Student: How does a nanobody grip a surface where greasy side chains and the polar backbone of a strand lie among charged residues? My target is a bacterial plasmid stabilization protein.

Its sequence is: MYKIILHKHVIKFYKKAVRDRQDRIEKAIADISENPYHGIHIKKLQGELSTMYRYRIGGVRILYEIHEEIKTVRIKVIESRGQVYK

The starting nanobody is: QVQLQESGGGLEQAGDSLRLSCAASGLTFDDYSMGWFRQAPGKEREFVAYIHYIFGKPYYTNSVKGRFTISRDNAKNTVYLQMNSLKPEDTAVYYCARSPAYVLGISPSDFDYWGQGTQVTVSS

A model of the two together, with the target as the first chain:
């Protein structure tokens, strides 16, 4: 089980989210803590972000870094996929 | 100032149940997570249960899964540990502890405030 460090904006995003989105974020963090390298929602990023991983579920995208030497994941970014516009 | 006060410890027989309480007082309880740790004589303090304030999902050490339940009453600033099917190896001083909401960890160093502890003794 990995220790998780949440960026302040991640906490703010979670607090503003509706219950269904909160449930998805909770699942994502649990999955990442259990295995941050592999899962059906997890991909390692390419290019300039090649040190980062992405977890995607139900319109939510989470970007994180793994610090294996201290068994810690830093969750850096959380965002809505394809923001809704009118 | 944050203060944590445990209560509900005692002497029980194997197979019995016991409920621990931890009342928190202070100005800022909203952004903190709560956990229970225990320390048997001659042993290091070990993680028992953790409940994240924002997410509300509990985590347990494997030896208590299915027997212990952590819960939280935010209106009373109180966290509980329901201990069912007690075993002699559950004998320890139980500590309530608090960690910042941005840290999800189970090491004692991840917790910044501690109660004084309550003794739980389970005889065979």
């Amino acid at each position: 089980m990995y220790k998780i460090i949440l960026h302040k904006h991640v906490i703010k995003f979670y607090k503003k989210a509706v219950r269904d989105r909160q449930d998805r974020i909770e699942k994502a963090i649990a999955d990442i803590s259990e295995n941050p390298y592999h899962g059906i929602h997890i991909k390692k990023l390419q290019g300039e972000l090649s040190t980062m991983y992405r977890y995607r579920i139900g319109g939510v995208r989470i970007l994180y870094e793994i610090h294996e030497e201290i068994k810690t994941v830093r969750i850096k970014v959380i965002e809505s996929r394809g923001q809704v516009y009118k | 100032q944050v203060q944590l006060q445990e209560s509900g410890g005692g002497l029980e027989q194997a197979g019995d149940s016991l409920r621990l309480s931890c009342a928190a007082s202070g100005l800022t309880f909203d952004d903190y997570s709560m956990g229970w740790f225990r320390q048997a004589p001659g042993k290091e303090r070990e993680f028992v249960a953790y409940i994240h304030y924002i997410f509300g999902k509990p985590y347990y050490t494997n030896s208590v899964k299915g027997r212990f339940t952590i819960s939280r009453d935010n209106a009373k600033n109180t966290v509980y540990l329901q201990m069912n099917s007690l075993k002699p190896e559950d004998t320890a001083v139980y500590y309530c502890a608090r960690s910042p909401a941005y840290v999800l960890g189970i090491s004692p160093s991840d917790f910044d405030y501690w109660g004084q502890g309550t003794q739980v003794t389970v005889s065979s």

Tutor: It has to replace any water it displaces with suitable partners. The structures and binding effects here are a prediction model's guesses, presumably reasonable but not measured. Numbering is sequential along each chain, without an antibody scheme. Substitutions are always in the nanobody, and each candidate is compared with the template, the best design so far.

Student: Take F55Y+D110G. F55 in CDR2 rests against target L6, Y14, E26 and I29, and D110 in CDR3 forms a salt bridge with target K3.

Tutor: Predicted binding is reduced, and no reliable bound arrangement emerges. Burying a hydroxyl could be costly, as could losing the charge pair.

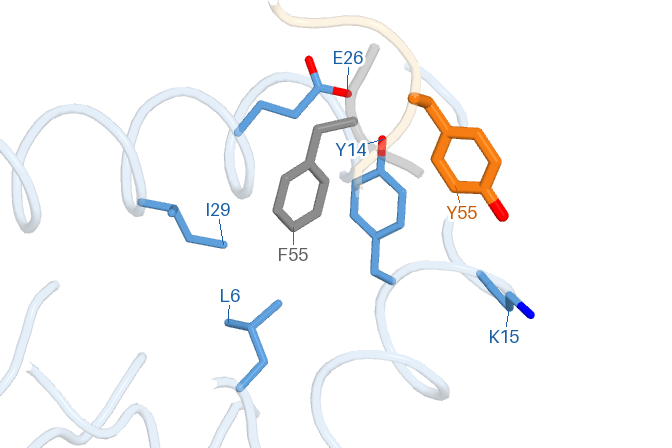
F55Y overlaid on the template's pose near target L6, Y14, E26 and I29, with the old side chain gray, the new orange and target residues blue. Dashes in these pictures mark polar contacts in a single prediction; the text goes by what most predictions agree on, which may be fewer bonds.

Student: What about F55L+Y59F+L104H? Besides F55, this changes Y59, which touches target M1, and L104, which contacts target I4 and L6 and shares a backbone hydrogen bond with I4.

Tutor: The calculation disfavors it and leaves its placement uncertain. Histidine may be too polar for those hydrocarbon neighbors, and leucine may cover less than the ring at 55.

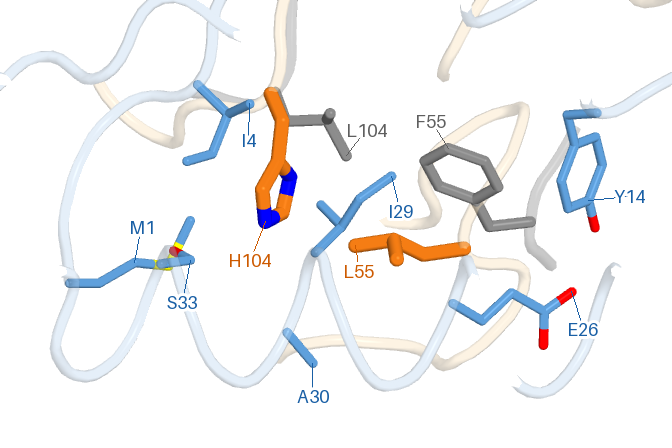
L104H and F55L beside target I4, Y14, E26 and I29.

Student: And L104M+D110K, changing the partners of target I4, L6 and K3?

Tutor: It is inferior by the score, with no dependable docking. Lysine would plausibly repel target K3, though the flexible methionine may share the blame.

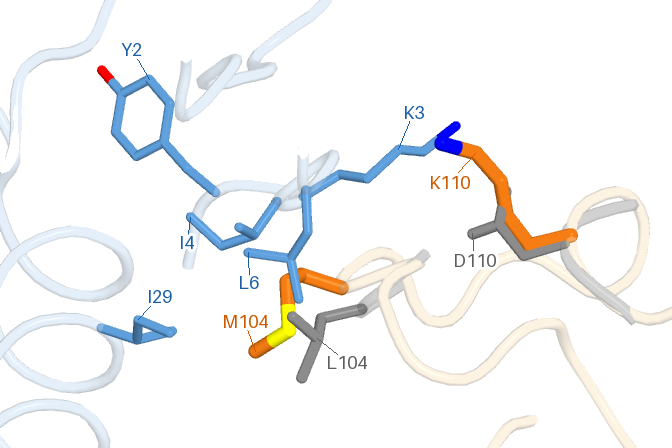
L104M+D110K overlaid on the template's pose near target K3, I4 and L6.

Student: Y102G+L104F? Y102 lies against target L6 and bonds to its backbone, as L104 does with target I4.

Tutor: This is predicted to be harmful, and the complex is poorly defined. Glycine may loosen the stretch that pairs with the target strand, while phenylalanine may crowd it.

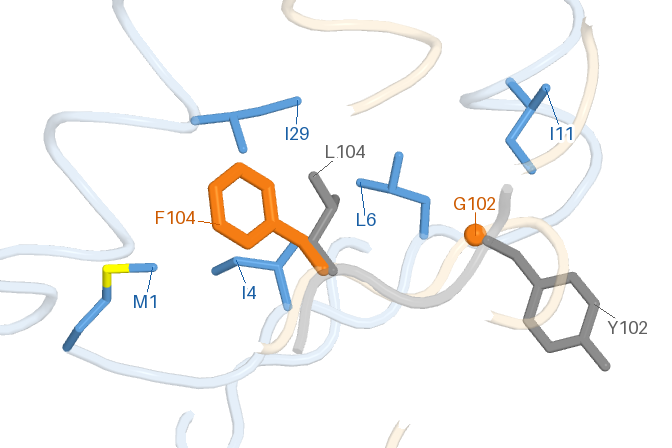
Y102G+L104F beside target I4, L6, I11 and I29.

Student: How does F55V+Y102L+V103L fare? F55 and Y102 both touch target L6, and V103 touches target I5.

Tutor: The modelled interaction gets weaker, without a trustworthy geometry. Valine may be too short to span the patch that F55 covers.

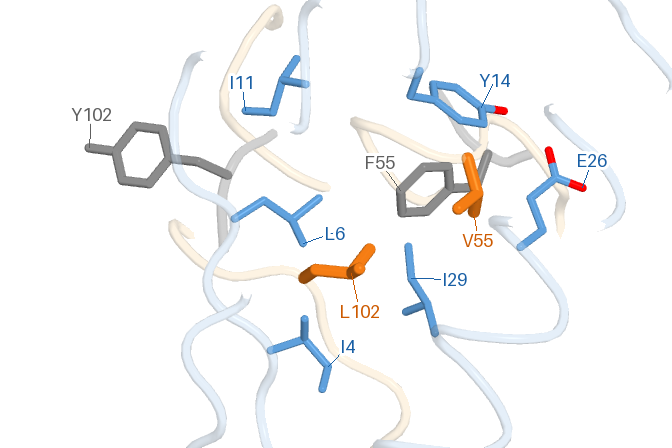
F55V and Y102L beside target L6, Y14, E26 and I29.

Student: Consider D31Y+I54Y+V103F. D31 in CDR1 pairs with target K15. I54 contacts target I11, Y14 and K15, with a backbone hydrogen bond to Y14, and V103 meets target I5.

Tutor: Predicted binding is reduced, and the new contacts are uncertain. Three added rings and a forfeited salt bridge may be too much together.

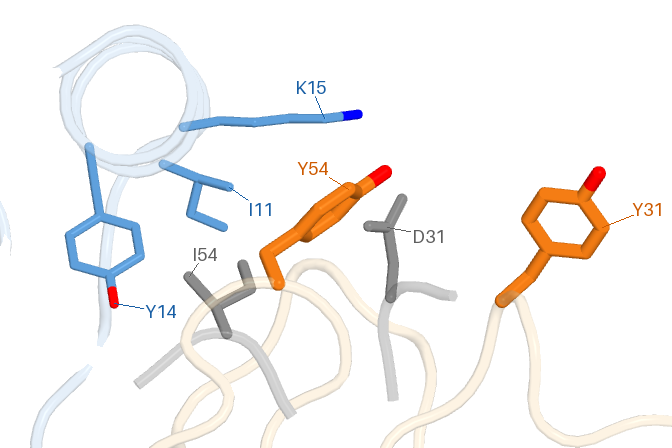
I54Y and D31Y beside target I11, Y14 and K15.

Student: F55Q+K57M? F55 covers the patch around target Y14 and I29, while K57 has no regular partner.

Tutor: It is disfavored, with no convincing placement. Glutamine's amide probably suits that largely nonpolar patch poorly.

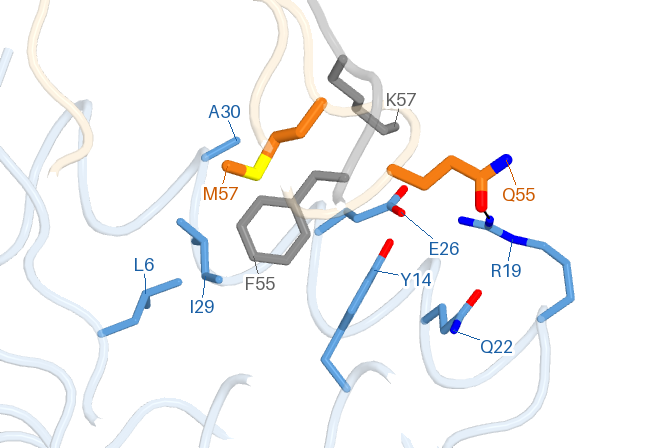
F55Q+K57M beside target Y14, R19, E26 and I29.

Student: What of S107R+S109E? Neither CDR3 serine keeps contact with the target.

Tutor: Predicted binding is essentially unchanged, so the starting design remains the template. R107 only grazes target K3 and E109 finds no lasting partner, suggesting that both stay mostly in water.

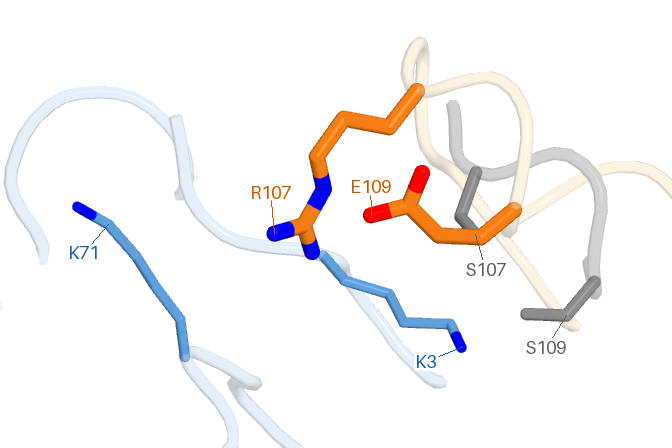
S107R+S109E with target K3 and K71.

Student: Then I54L+S107R? I54 sits against target I11, Y14 and K15, and S107 is unengaged.

Tutor: Predicted binding is improved, and this becomes the template. L54 keeps the hydrogen bond and the packing against target Y14 and K15. R107 brushes target K3, I70 and K71, and nanobody I106 settles onto target M1. Leucine branches farther from the backbone and may fit the helix better, but its effect is not isolated.

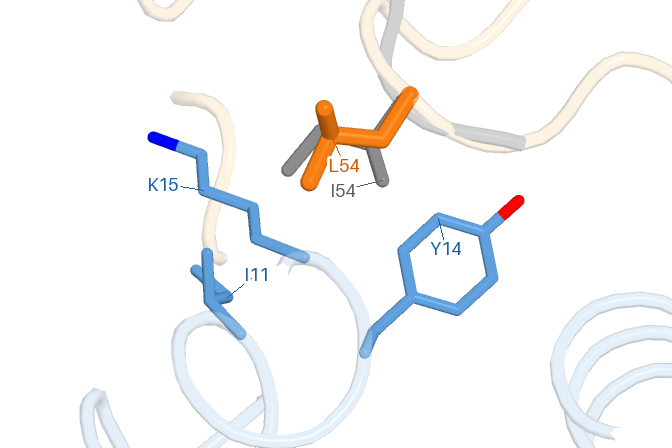
I54L beside target I11, Y14 and K15.

Student: And L54I+V103I, where L54 meets target Y14 and K15, and V103 meets target I5?

Tutor: The modelled interaction weakens. I54 retains only its packing against target Y14, I103 merely skims target K3 and I4, and I106 leaves target M1. Small changes in shape apparently shift both loops.

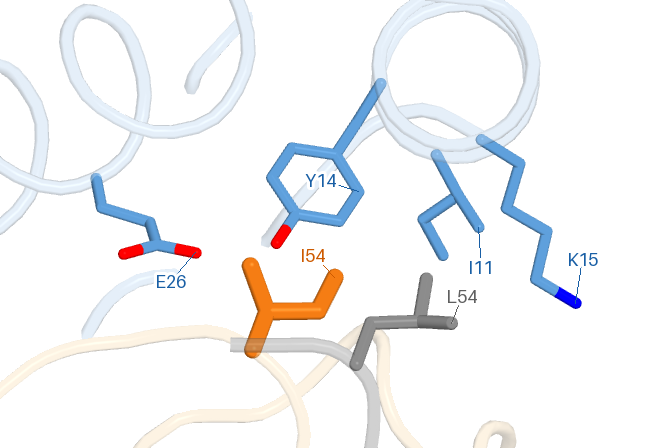
L54I beside target I11, Y14, K15 and E26.

Student: What happens with G56E+Y102E+I106F? G56 and Y102 make backbone hydrogen bonds to target E26 and L6, respectively, and I106 touches target M1.

Tutor: The calculation favors it, and all three carry forward. Both hydrogen bonds persist. E56 adds a salt bridge to target R19, despite the like charge of target D23 nearby. E102 lies against target H7 and K8, and F106 covers target M1 and Y2.

Elsewhere, framework F47 reaches target M1, H52 meets target L6, and K57 makes a backbone hydrogen bond to target E26, while F55 and V103 lose their packing with target L6 and I5. The new charge pair and wider coverage probably outweigh those losses.

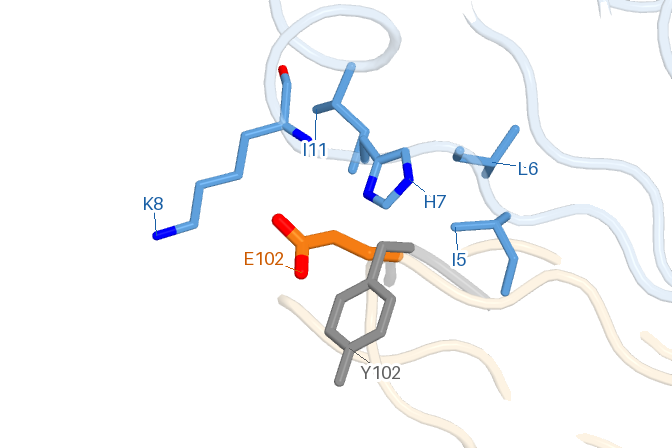
Y102E beside target L6, H7 and K8.

Student: Y53M+L54Y+E102S? Y53 grazes target I11 and K15, L54 contacts both plus Y14, and E102 runs along target L6, H7 and K8.

Tutor: The set is predicted to be harmless, with no real gain, so the template stays. M53 has no steady partner, Y54 reproduces leucine's contacts, S102 keeps only the backbone bond, and F55 regains target L6. Position 54 seems able to take a ring in this setting.

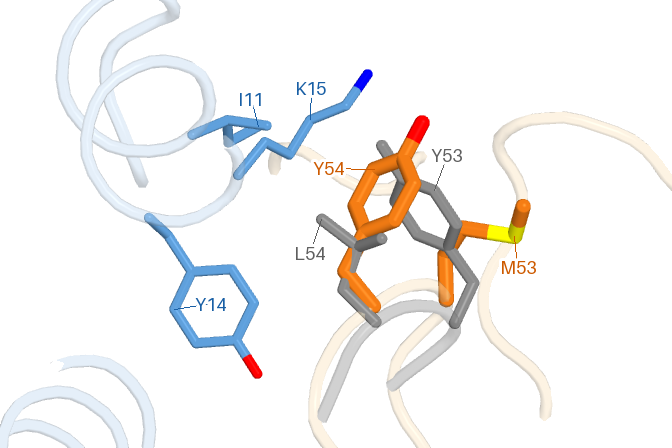
L54Y and Y53M with target I11, Y14 and K15.

Student: How about Y53A+S109E? Y53 has that light contact with target I11 and K15, and S109 has nothing steady.

Tutor: It is superior by the score and becomes the template. Neither new residue holds on to the target, and H52 loses its packing against target L6, so the contacts do not explain the gain.

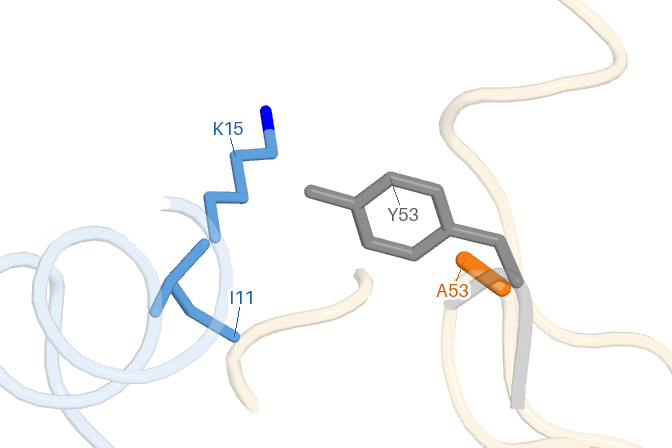
Y53A with target I11 and K15.

Student: H52F+R107S? H52 just reaches target L6 and I11, and R107 brushes target I70 and K71.

Tutor: Predicted binding is greatly reduced. F52 presses on target L6 and K57 gains a salt bridge to target E26, but E56 loses its bridge to target R19 and its hydrogen bond to E26, and F47 leaves target M1. The larger ring may displace CDR2, though losing arginine could also matter.

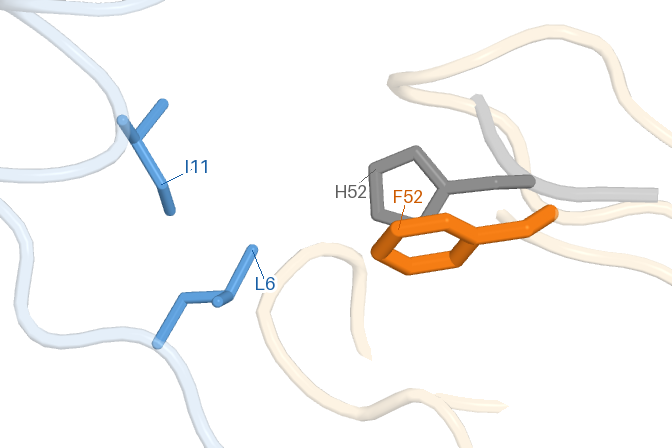
H52F beside target L6 and I11.

Student: What about A101I+L104I? A101 lightly touches target L6 and I11, while L104 packs against target I4 and bonds to its backbone.

Tutor: The modelled interaction gets much stronger, giving a new template. I101 packs against target I11, I104 keeps both interactions with target I4, and V103 shifts from target K3 to I5, while L54 gives up target I11. I101 probably fills spare space, and beta-branched residues tend to favor the extended backbone used in strand pairing.

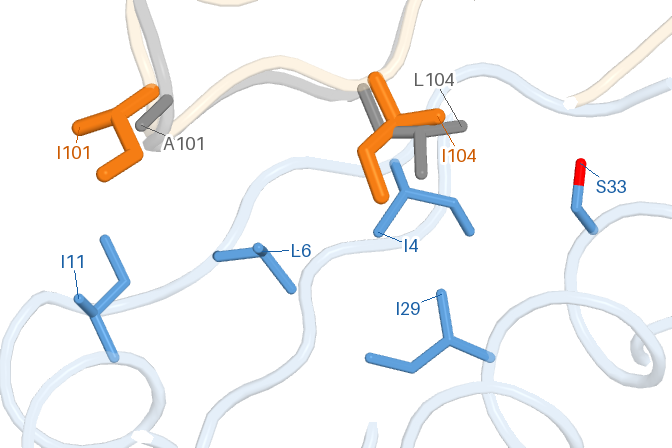
A101I+L104I beside target I4, L6, I11 and I29.

Student: And F55L+I104G? F55 now contacts target Y14, E26 and I29, and I104 holds target I4.

Tutor: This is predicted to be very harmful, and the nanobody has no reliable placement. Shrinking both side chains presumably removes buried surface, and glycine may also slacken the strand.

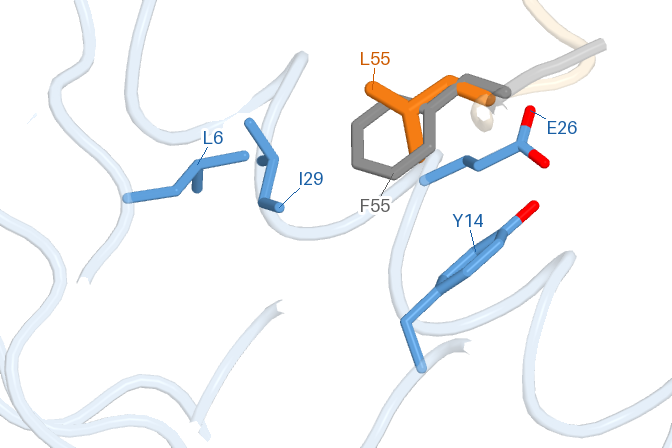
F55L overlaid on the template's pose near target Y14, E26 and I29.

Student: E102Y+I104L restores two starting residues. E102 bonds to the backbone of target L6, and I104 bonds to and packs against target I4. What follows?

Tutor: It is far inferior by the score, although those interactions survive. V103 loses target I5, while H52 and F55 gain target L6 and L54 gains target I11. The contacts explain little here. Isoleucine's strand preference or glutamate's charge near target K8 may matter.

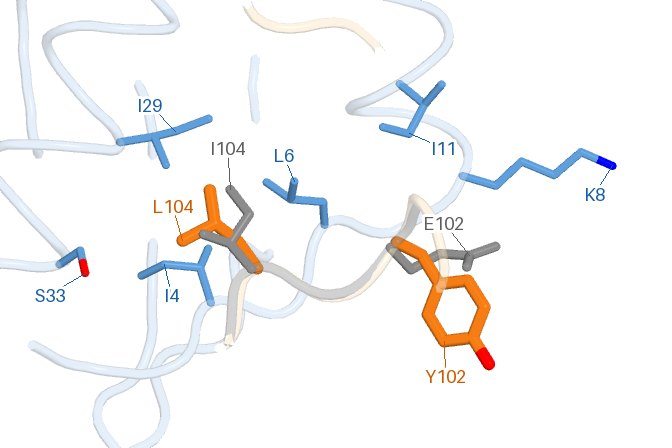
E102Y+I104L beside target I4, L6, K8 and I11.

Student: L54I+F55V+V103I? L54 contacts target Y14 and K15, F55 target Y14, E26 and I29, and V103 target I5.

Tutor: The calculation strongly disfavors it. I54 adds target I11 but loses its hydrogen bond, V55 reaches only target Y14, and I103 moves to target K3. E56 and K57 lose their backbone bonds to target E26, with E56 now bonding to target Y14 and sitting near E26's like charge. Losing the ring may let CDR2 slip, though the other substitutions could contribute.

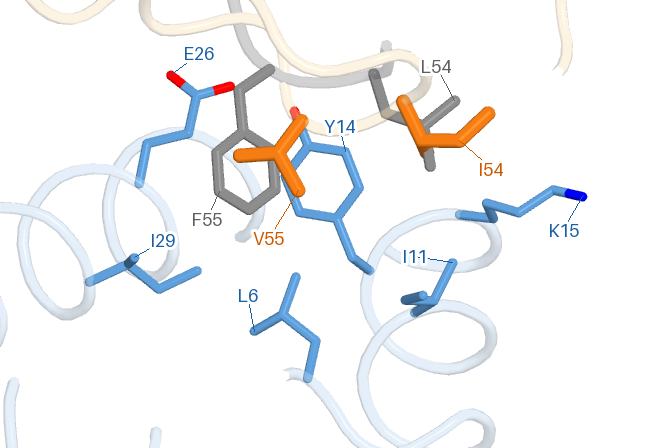
L54I and F55V beside target I11, Y14, K15, E26 and I29.

Student: Which candidate is best overall?

Tutor: The template that comes from A101I+L104I, with predicted binding far above the start. It carries Y53A+I54L+G56E+A101I+Y102E+L104I+I106F+S107R+S109E.

Its sequence is: QVQLQESGGGLEQAGDSLRLSCAASGLTFDDYSMGWFRQAPGKEREFVAYIHALFEKPYYTNSVKGRFTISRDNAKNTVYLQMNSLKPEDTAVYYCARSPIEVIGFRPEDFDYWGQGTQVTVSS

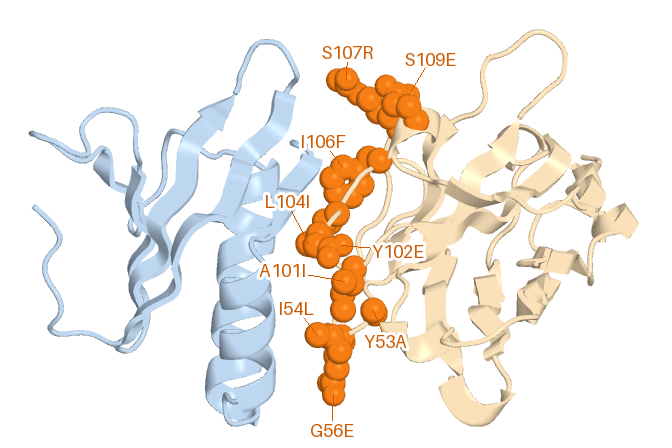
The whole final complex, target pale blue and nanobody pale orange, with side chains that differ from the start as orange spheres.

Student: So what does this target want from a binder?

Tutor: The predictions favor a CDR3 that pairs with the target strand, bonding through the backbone at 102 and 104 to target L6 and I4. They favor beta-branched hydrophobic residues along it, with I101, V103 and I104 against target I11, I5 and I4, and rings at 47 and 106 over the target's N-terminus. In CDR2, they favor L54 against target Y14 and K15, and F55 across target Y14, E26 and I29, with 56 and 57 hydrogen bonding to E26. Acidic E56 and D110 complement target R19 and K3.

The disfavored candidates include those with a smaller or more polar residue at 55, a larger one at 103, glycine, methionine or a ring at 104, phenylalanine at 52, or no acid at 110, as well as those returning to I54 or to Y102 with L104. Because the substitutions come in groups, these are predicted preferences among combinations, and each residue's share remains an inference.